# Nanobody design review: bacterial arsenate reductase

Target, bacterial arsenate reductase: MALTIWHNPRCSKSRATLALIEAAGIDPEVRRYLDDPPSPAELGATLEALGLQPWELARMGEPLAAELGLSDLRRDATARDEWIAILSANPRLIERPVVITGDGRAALGRPPENVAGLL

Starting nanobody (VHH), numbered sequentially along the chain: QVQLQESGGGLVQPGGSLRLSCAASGFTVSSYNMYWVRQAPEKGLEWVSTILKTKGYTYYKDSVKGRFTVSRDNAKNTLYLQMNSLKPEDAAQYYCARTLTSESELEYRGQGTQVTVSS

The two are predicted to dock like this:
Amino acid sequence: MALTIWHNPRCSKSRATLALIEAAGIDPEVRRYLDDPPSPAELGATLEALGLQPWELARMGEPLAAELGLSDLRRDATARDEWIAILSANPRLIERPVVITGDGRAALGRPPENVAGLL
Amino acid sequence: QVQLQESGGGLVQPGGSLRLSCAASGFTVSSYNMYWVRQAPEKGLEWVSTILKTKGYTYYKDSVKGRFTVSRDNAKNTLYLQMNSLKPEDAAQYYCARTLTSESELEYRGQGTQVTVSS
């Protein structure tokens, strides 16, 4: 089974999610998304698979979110591509972990057990 | 009282360049997130570029990244869009706008300026 995890080793939810995947006997592709950010096209496809709008995947509690003034940014359909561009350029703002299957399903591992249905 | 005046459009060959200007009155451009949007005939508004009030960070629609540059001149209270390597798909009416609320979006953009790219 082809699986990719957008992993942050400093995040307990990300480590627990990776452990669940490995316990299921799967060797996932581990993407260090902070160092290798998703492109806007990848983010767009991932958000569709998650069933989320980009502002729902944004870590609004990050100091960078306040620095960029994201609370003032509109959250309607005309802003979708703009939010995607911002998240792609500032991967610290992307909620983790995201798990993506080779057949295009995705889940956010918060809690880590959310990914069980993908395994 | 808030007014935006776009200018600098015209007819250009593919691969050509244009520089659009947006003169603002009634507010200070550096106090708002400012953006460029465009509309081709019988299409909806399309986001092109943003320049944030915070530190002047810039973001671009993926299809124009590397070809277009947004900037502002705070002394002249003017926003610019430098468009290089123009393609037929860039032909549109271009508008500048400031940070929008859904009900005020059309009131805070100018009349636009037409960009035509002949093949």

Every structure here was predicted, and every binding outcome was inferred from those structures rather than measured.

## CDR2 and the middle of CDR3

The first mutant combined three CDR2 changes: Leu52 to Tyr, Thr54 to Asn and Tyr57 to Glu. It scored above the starting nanobody and became the working design. Leu52 had rested against target Leu68. The tyrosine kept that contact, reached target Ile86 and hydrogen-bonded to target Glu82. The same carboxylate gained a hydrogen bond from binder Tyr35, while losing its packing with binder Thr50.

The other two changes each gave up a hydrogen bond to target Glu67, and the new Glu57 placed a negative charge near that acid. Tyr52 therefore seemed the likeliest source of the gain, though this mutant could not separate the three.

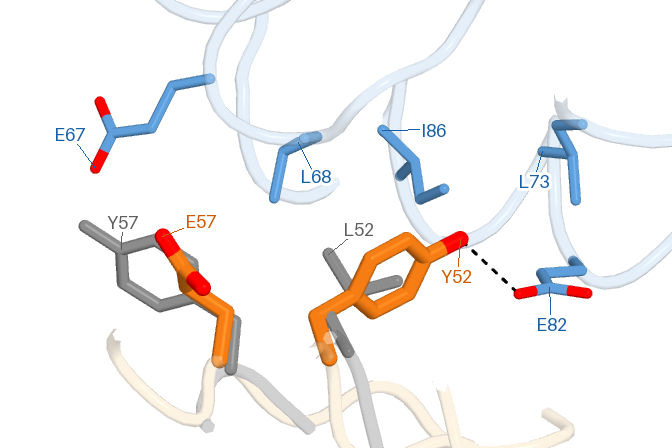
Leu52 to Tyr and Tyr57 to Glu, with old side chains in gray, new ones in orange, and target residues including Glu67, Leu68, Glu82 and Ile86 in blue. In every panel, a dashed line is a polar contact in that particular model; the text counts only contacts that most of the models share.

Changing Ser102 to Trp in CDR3 put the next mutant far behind the working design in the prediction. Neither side chain made lasting contact with the target, so the contacts did not explain the loss.

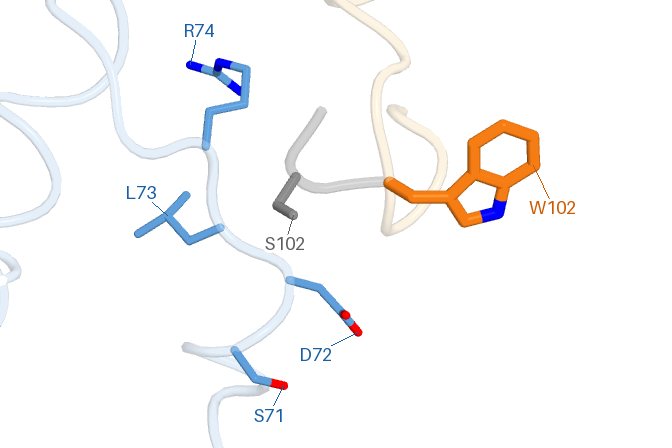
Ser102 to Trp, with target Ser71, Asp72, Leu73 and Arg74.

Back in CDR2, Tyr52 to Arg scored far below the working design. The nanobody could no longer be placed reliably on the target. Arginine might have paired with target Glu82, but a flexible, charged chain was probably a poor substitute for the ring that had covered the target's nonpolar Leu68 and Ile86.

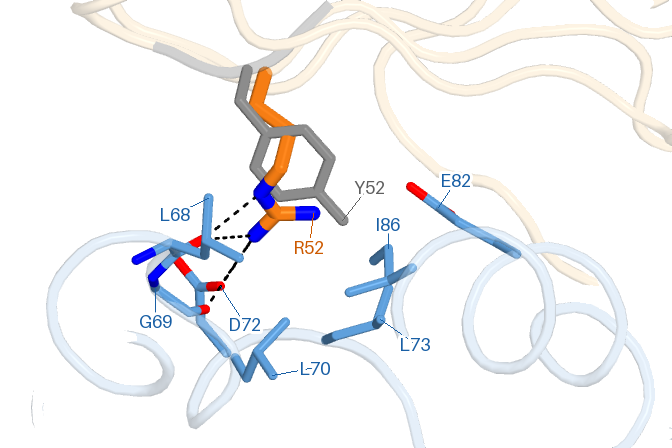
Tyr52 to Arg, with target Leu68, Asp72, Glu82 and Ile86.

The Tyr52 to Phe mutant came out far behind in the prediction. Its ring still met target Leu68 and Ile86 and also reached Leu70, but without a hydroxyl it could not hydrogen-bond to target Glu82. The nanobody shifted, and binder Tyr35 lost its own bond to Glu82. Although binder Glu57 moved clear of target Glu67, neither that relief nor the added nonpolar contact compensated, suggesting that the hydroxyl helped hold the binder in position.

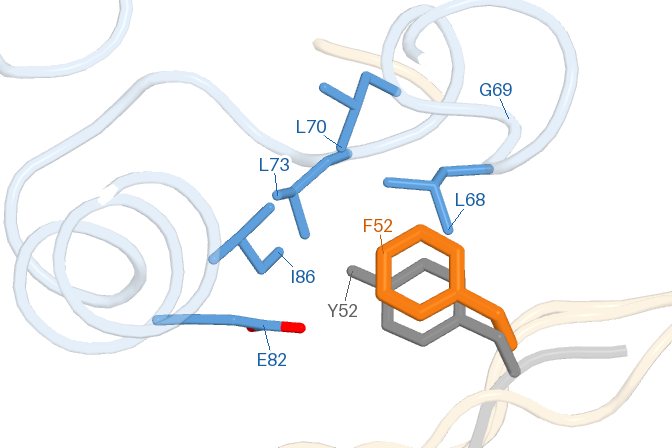
Tyr52 to Phe, with target Leu68, Leu70, Glu82 and Ile86.

With Tyr59 to Leu, at the end of CDR2, the nanobody scored far below the working design. Tyr59 had lain along a target helix, covering Ala85, Ile86 and Ala89, and hydrogen-bonded to Asn90 just beyond it. The mutant gave no dependable binding geometry. Leucine offers neither a broad, flat face nor a polar tip, and either loss could have mattered.

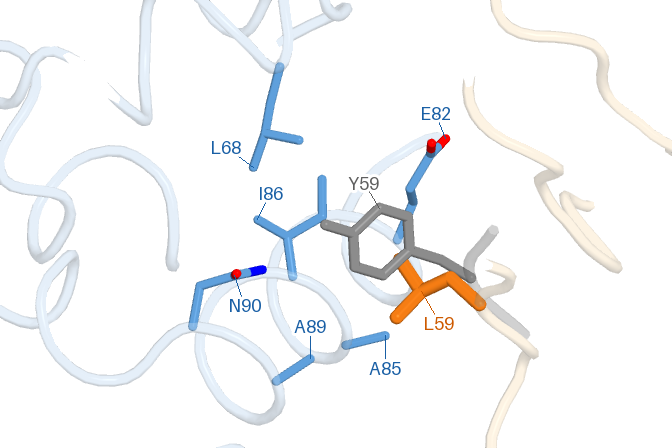
Tyr59 to Leu, with target Ala85, Ile86, Ala89 and Asn90.

The next mutant joined the reversion Tyr52 to Leu with two CDR3 changes, Thr101 to Val and Ser104 to Leu. It fell far behind in the prediction. Leu52 kept only the contact with target Leu68, and target Glu82 lost its hydrogen bonds from binder positions 52 and 35.

In CDR3, Val101 gained a contact with target Asp72, while position 104 traded a glancing touch on target Arg74 for one on Asp76. Binder Lys53 formed a salt bridge with target Asp72, and binder Thr50 again leaned on target Glu82. Losing the tyrosine plausibly outweighed these gains, though the CDR3 changes may have contributed to the drop.

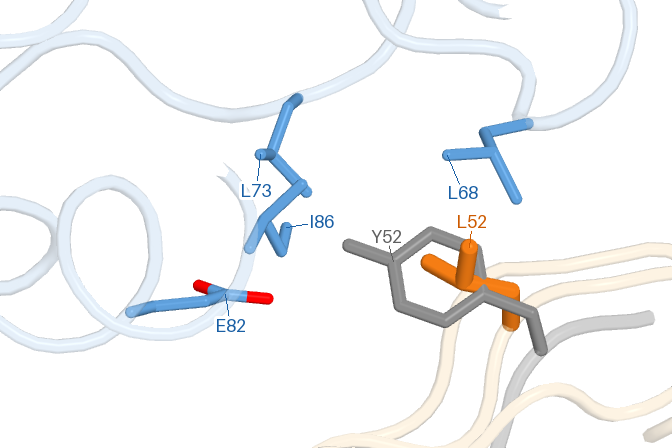
Tyr52 to Leu, with target Leu68, Leu73, Glu82 and Ile86.

## CDR1 and CDR2 around target Glu67 and Leu68

Lys55 to Gly, in CDR2, scored far below the working design. The lysine had lain against target Glu67 and formed a salt bridge with it. With glycine, the placement of the whole nanobody became uncertain. Removing the positive charge was a likely cause, and glycine may also have loosened the loop.

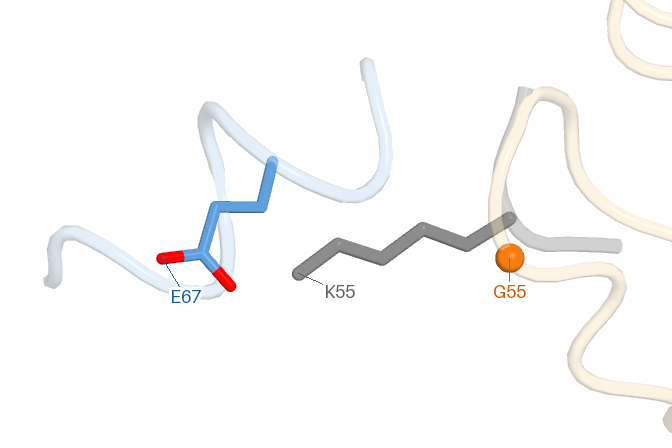
Lys55 to Gly, with target Glu67.

Asn33 to Ser and Tyr35 to Phe in CDR1, together with Thr99 to Ile in CDR3, came out far behind in the prediction. No trustworthy complex emerged. In the working design, Asn33 and Thr99 only grazed target Leu68 and Arg74, respectively, whereas Tyr35 both touched and hydrogen-bonded to target Glu82. The missing hydroxyl was thus the most obvious suspect, but its effect was not isolated.

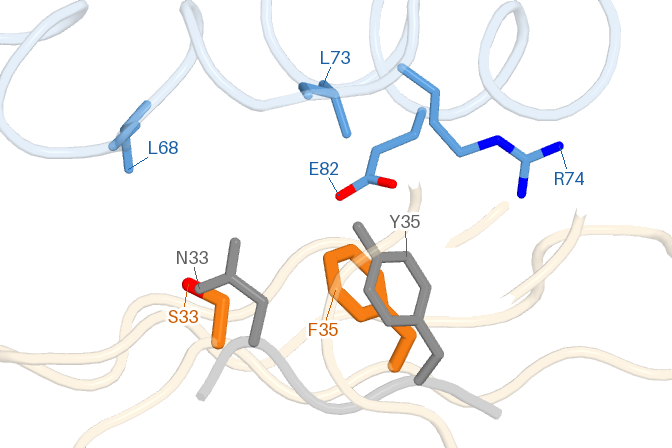
Tyr35 to Phe and Asn33 to Ser, with target Leu68, Leu73, Arg74 and Glu82.

A mutant carrying Lys55 to Thr scored far below the working design. The short, neutral threonine only brushed target Glu67 and could not replace the salt bridge. Binder Glu57 no longer sat close to that acid, but this did not rescue the design. Read alongside the glycine mutant, the result suggested that position 55 needed lysine's reach, its charge or both.

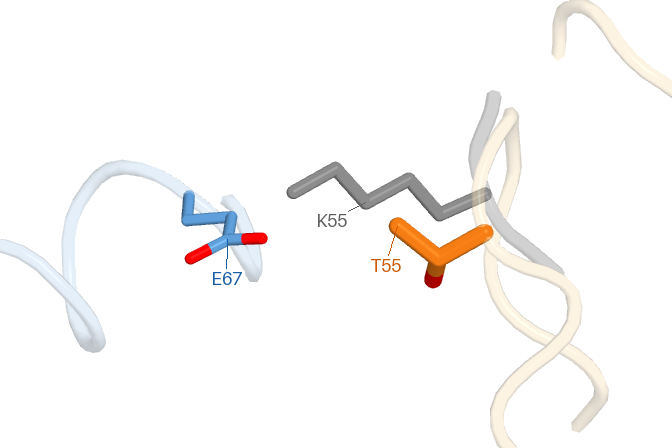
Lys55 to Thr, with target Glu67.

In CDR1, Asn33 to Ile came out behind in the prediction. The asparagine's faint contact with target Leu68 disappeared, and isoleucine found no regular partner. Meanwhile, binder Tyr52 switched its hydrogen bond from target Glu82 to the backbone of target Leu68. Position 33 may have influenced how its neighbors sat, though the switch alone did not establish why the mutant lost ground.

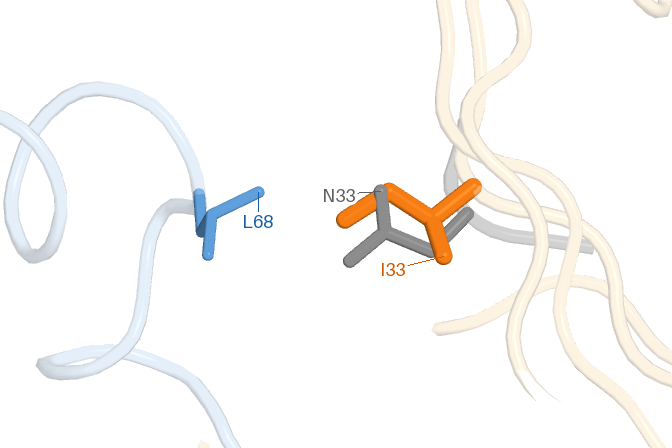
Asn33 to Ile, with target Leu68.

## The first residues of CDR3 and CDR1

Thr99 to Tyr, in CDR3, scored far above the working design and was carried forward. Where threonine had scarcely reached target Arg74, tyrosine lay against both Asp72 and Arg74 and hydrogen-bonded to their backbones. Binder Thr101 also settled against target Asp72.

The larger side chain apparently spanned the gap to this target loop. Loops often leave backbone groups free for hydrogen bonding, and a tyrosine hydroxyl can act as both donor and acceptor while its ring covers the adjacent surface.

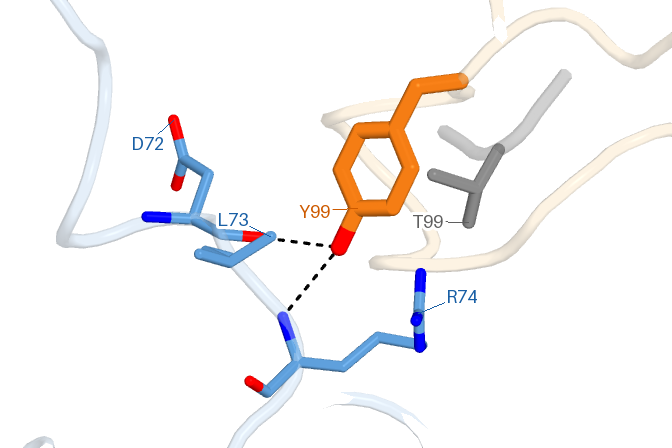
Thr99 to Tyr, with target Asp72, Leu73 and Arg74.

Adding Val29 to Phe in CDR1 moved the nanobody ahead in the prediction, and this mutant became the working design. Neither residue engaged the target consistently. The only new contact was a hydrogen bond from binder Tyr52 to the backbone of target Leu68. That bond had also appeared in the lower-scoring Ile33 mutant, so it was not a sufficient explanation. Phenylalanine may have supported the loops from within the nanobody, but the contacts could not confirm this.

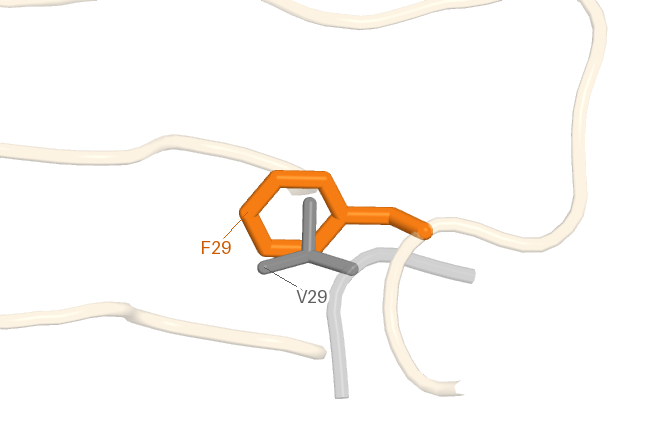
Val29 to Phe, with no target residue near enough to be drawn.

## Around target Leu68 and the Glu82 helix

The CDR1 change Tyr35 to His scored far below the new working design. Tyr35 had supplied both packing and a hydrogen bond at target Glu82, and the mutant had no convincing docked arrangement. Histidine can form hydrogen bonds, but its shorter side chain may not have reached the carboxylate. A need for a well-placed hydroxyl would also fit the earlier mutant containing Phe35.

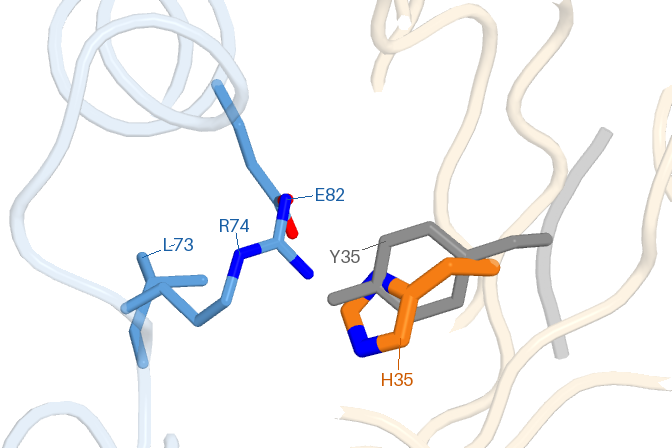
Tyr35 to His, with target Leu73, Arg74 and Glu82.

Tyr52 to Leu, this time alone, came out far behind in the prediction. By this stage, Tyr52 rested on target Leu68 and bonded to its backbone, no longer to Glu82. Leucine preserved the nonpolar contact but lost the hydrogen bond, with no contact changes elsewhere. This isolated the advantage of tyrosine over the original residue and, like the Phe52 result, pointed to a role for the hydroxyl.

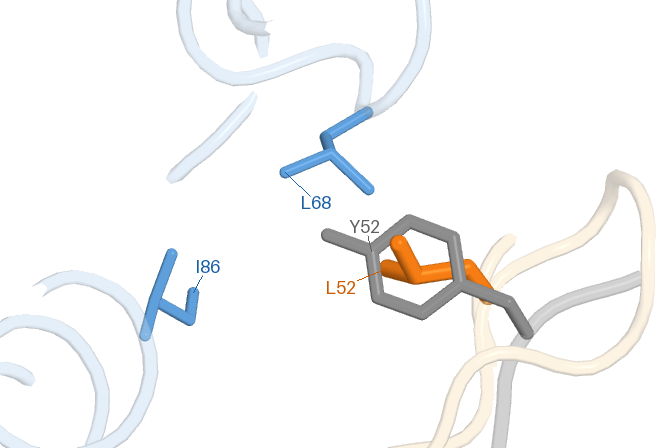
Tyr52 to Leu, with target Leu68 and Ile86.

Another mutant combined Tyr59 to Leu in CDR2 with Tyr99 to Glu and Thr101 to Lys in CDR3. It scored far below the working design, and its position on the target was unresolved. The changes removed one tyrosine from the target helix and another from the target loop, and replaced a threonine that had touched target Asp72. Leu59 had already been very costly alone, so the result said little about either new charge.

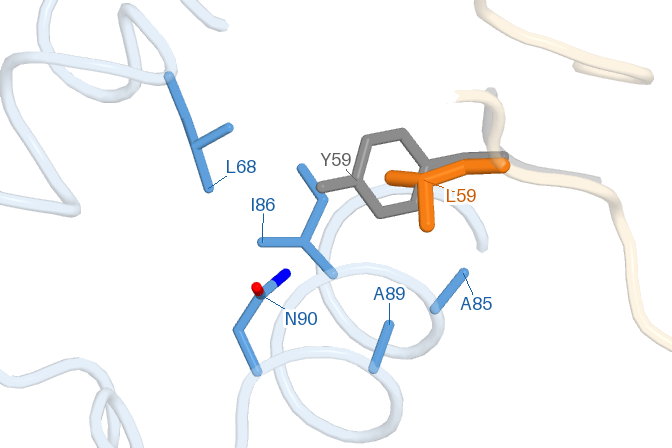
Tyr59 to Leu, with target Leu68, Ala85, Ile86, Ala89 and Asn90.

The prediction put Tyr52 to Ile, in CDR2, behind the working design. Isoleucine stayed against target Leu68 but could not bond to its backbone. Binder Asn33 took over that role, and binder Glu107 gained a salt bridge with target Arg74. Binder Tyr35 lost its bond to target Glu82, while target Glu67 lost both its salt bridge with binder Lys55 and its unfavorable closeness to binder Glu57. The replacement contacts may explain why isoleucine cost less than leucine had.

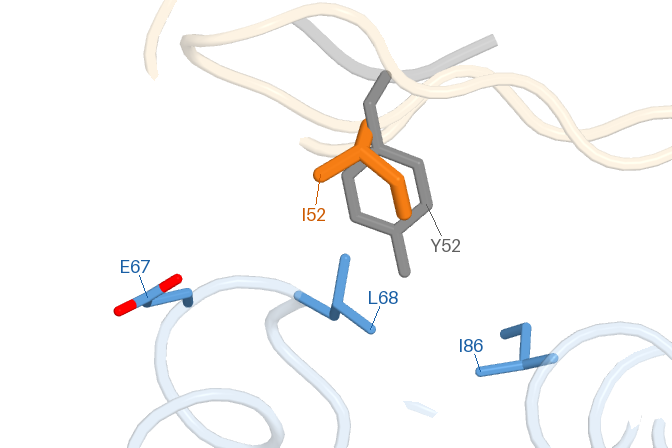
Tyr52 to Ile, with target Glu67, Leu68 and Ile86.

Changing Tyr59 to Arg in CDR2 gave a mutant that scored far below the working design and could not be docked with confidence. The tyrosine had covered target Ala85, Ile86 and Ala89, a nonpolar patch poorly suited to a charged group. Since leucine had also fared badly, the site seemed to favor an aromatic face combined with a hydrogen bond to target Asn90.

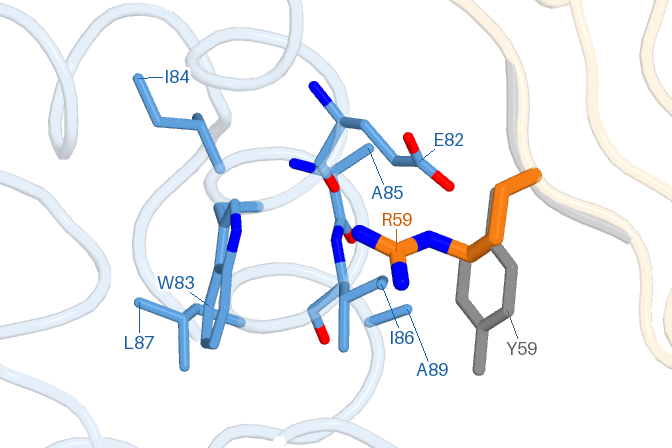
Tyr59 to Arg, laid onto the earlier design's pose, with target Glu82, Ala85, Ile86 and Ala89.

Thr50 to Tyr, at the start of CDR2, came out far behind in the prediction. The small threonine had hydrogen-bonded to target Glu82, and the mutant yielded no reliable arrangement of the two proteins. Tyrosine carries its hydroxyl much farther from the backbone, so it probably overshot the carboxylate or crowded the interface.

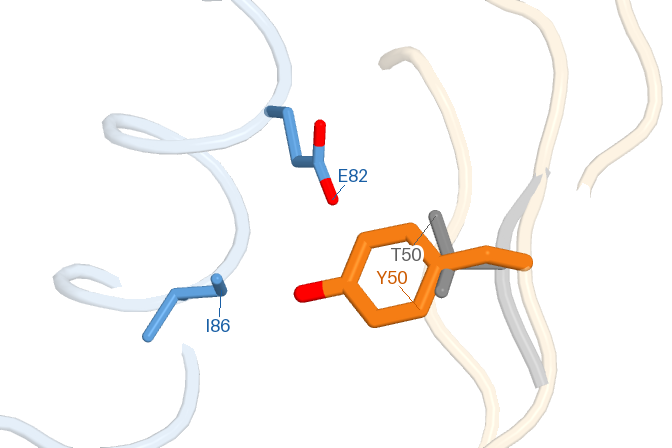
Thr50 to Tyr, laid onto the earlier design's pose, with target Glu82 and Ile86.

## The whole interface

The best design carried Leu52 to Tyr, Thr54 to Asn, Tyr57 to Glu, Thr99 to Tyr and Val29 to Phe. It scored far above the starting nanobody, and its interface was predicted with confidence.

Final sequence: QVQLQESGGGLVQPGGSLRLSCAASGFTFSSYNMYWVRQAPEKGLEWVSTIYKNKGETYYKDSVKGRFTVSRDNAKNTLYLQMNSLKPEDAAQYYCARYLTSESELEYRGQGTQVTVSS

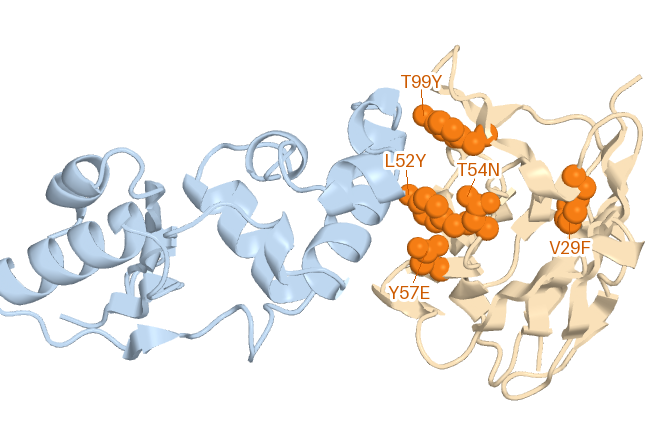
The final complex, with the target in pale blue, the binder in pale orange and the side chains that differ from the start as orange spheres.

Against this target, the predictions favored tyrosines that combined packing with hydrogen bonding. Binder Tyr35 served target Glu82, binder Tyr52 met target Leu68, binder Tyr59 covered the target helix and reached Asn90, and binder Tyr99 engaged the target loop from Asp72 to Arg74. They also favored a small hydroxyl-bearing residue at binder position 50, a long, positive side chain at 55 opposite target Glu67, and phenylalanine at 29, outside the contact surface.

In the binder framework, Trp47 lay on the target helix and Lys61 paired with target Asp81, but neither was varied. Binder Asn54 and Glu57 were never tested alone and should not be taken as requirements, especially as Glu57 remained close to the like charge of target Glu67.

The predictions argued against replacing the interface tyrosines with purely nonpolar, shorter or charged residues, removing the lysine at binder position 55, or adding bulky rings at 50 or 102. They favored extra size most clearly at position 99, where a ring could close a gap and bring its hydroxyl to the target's backbone.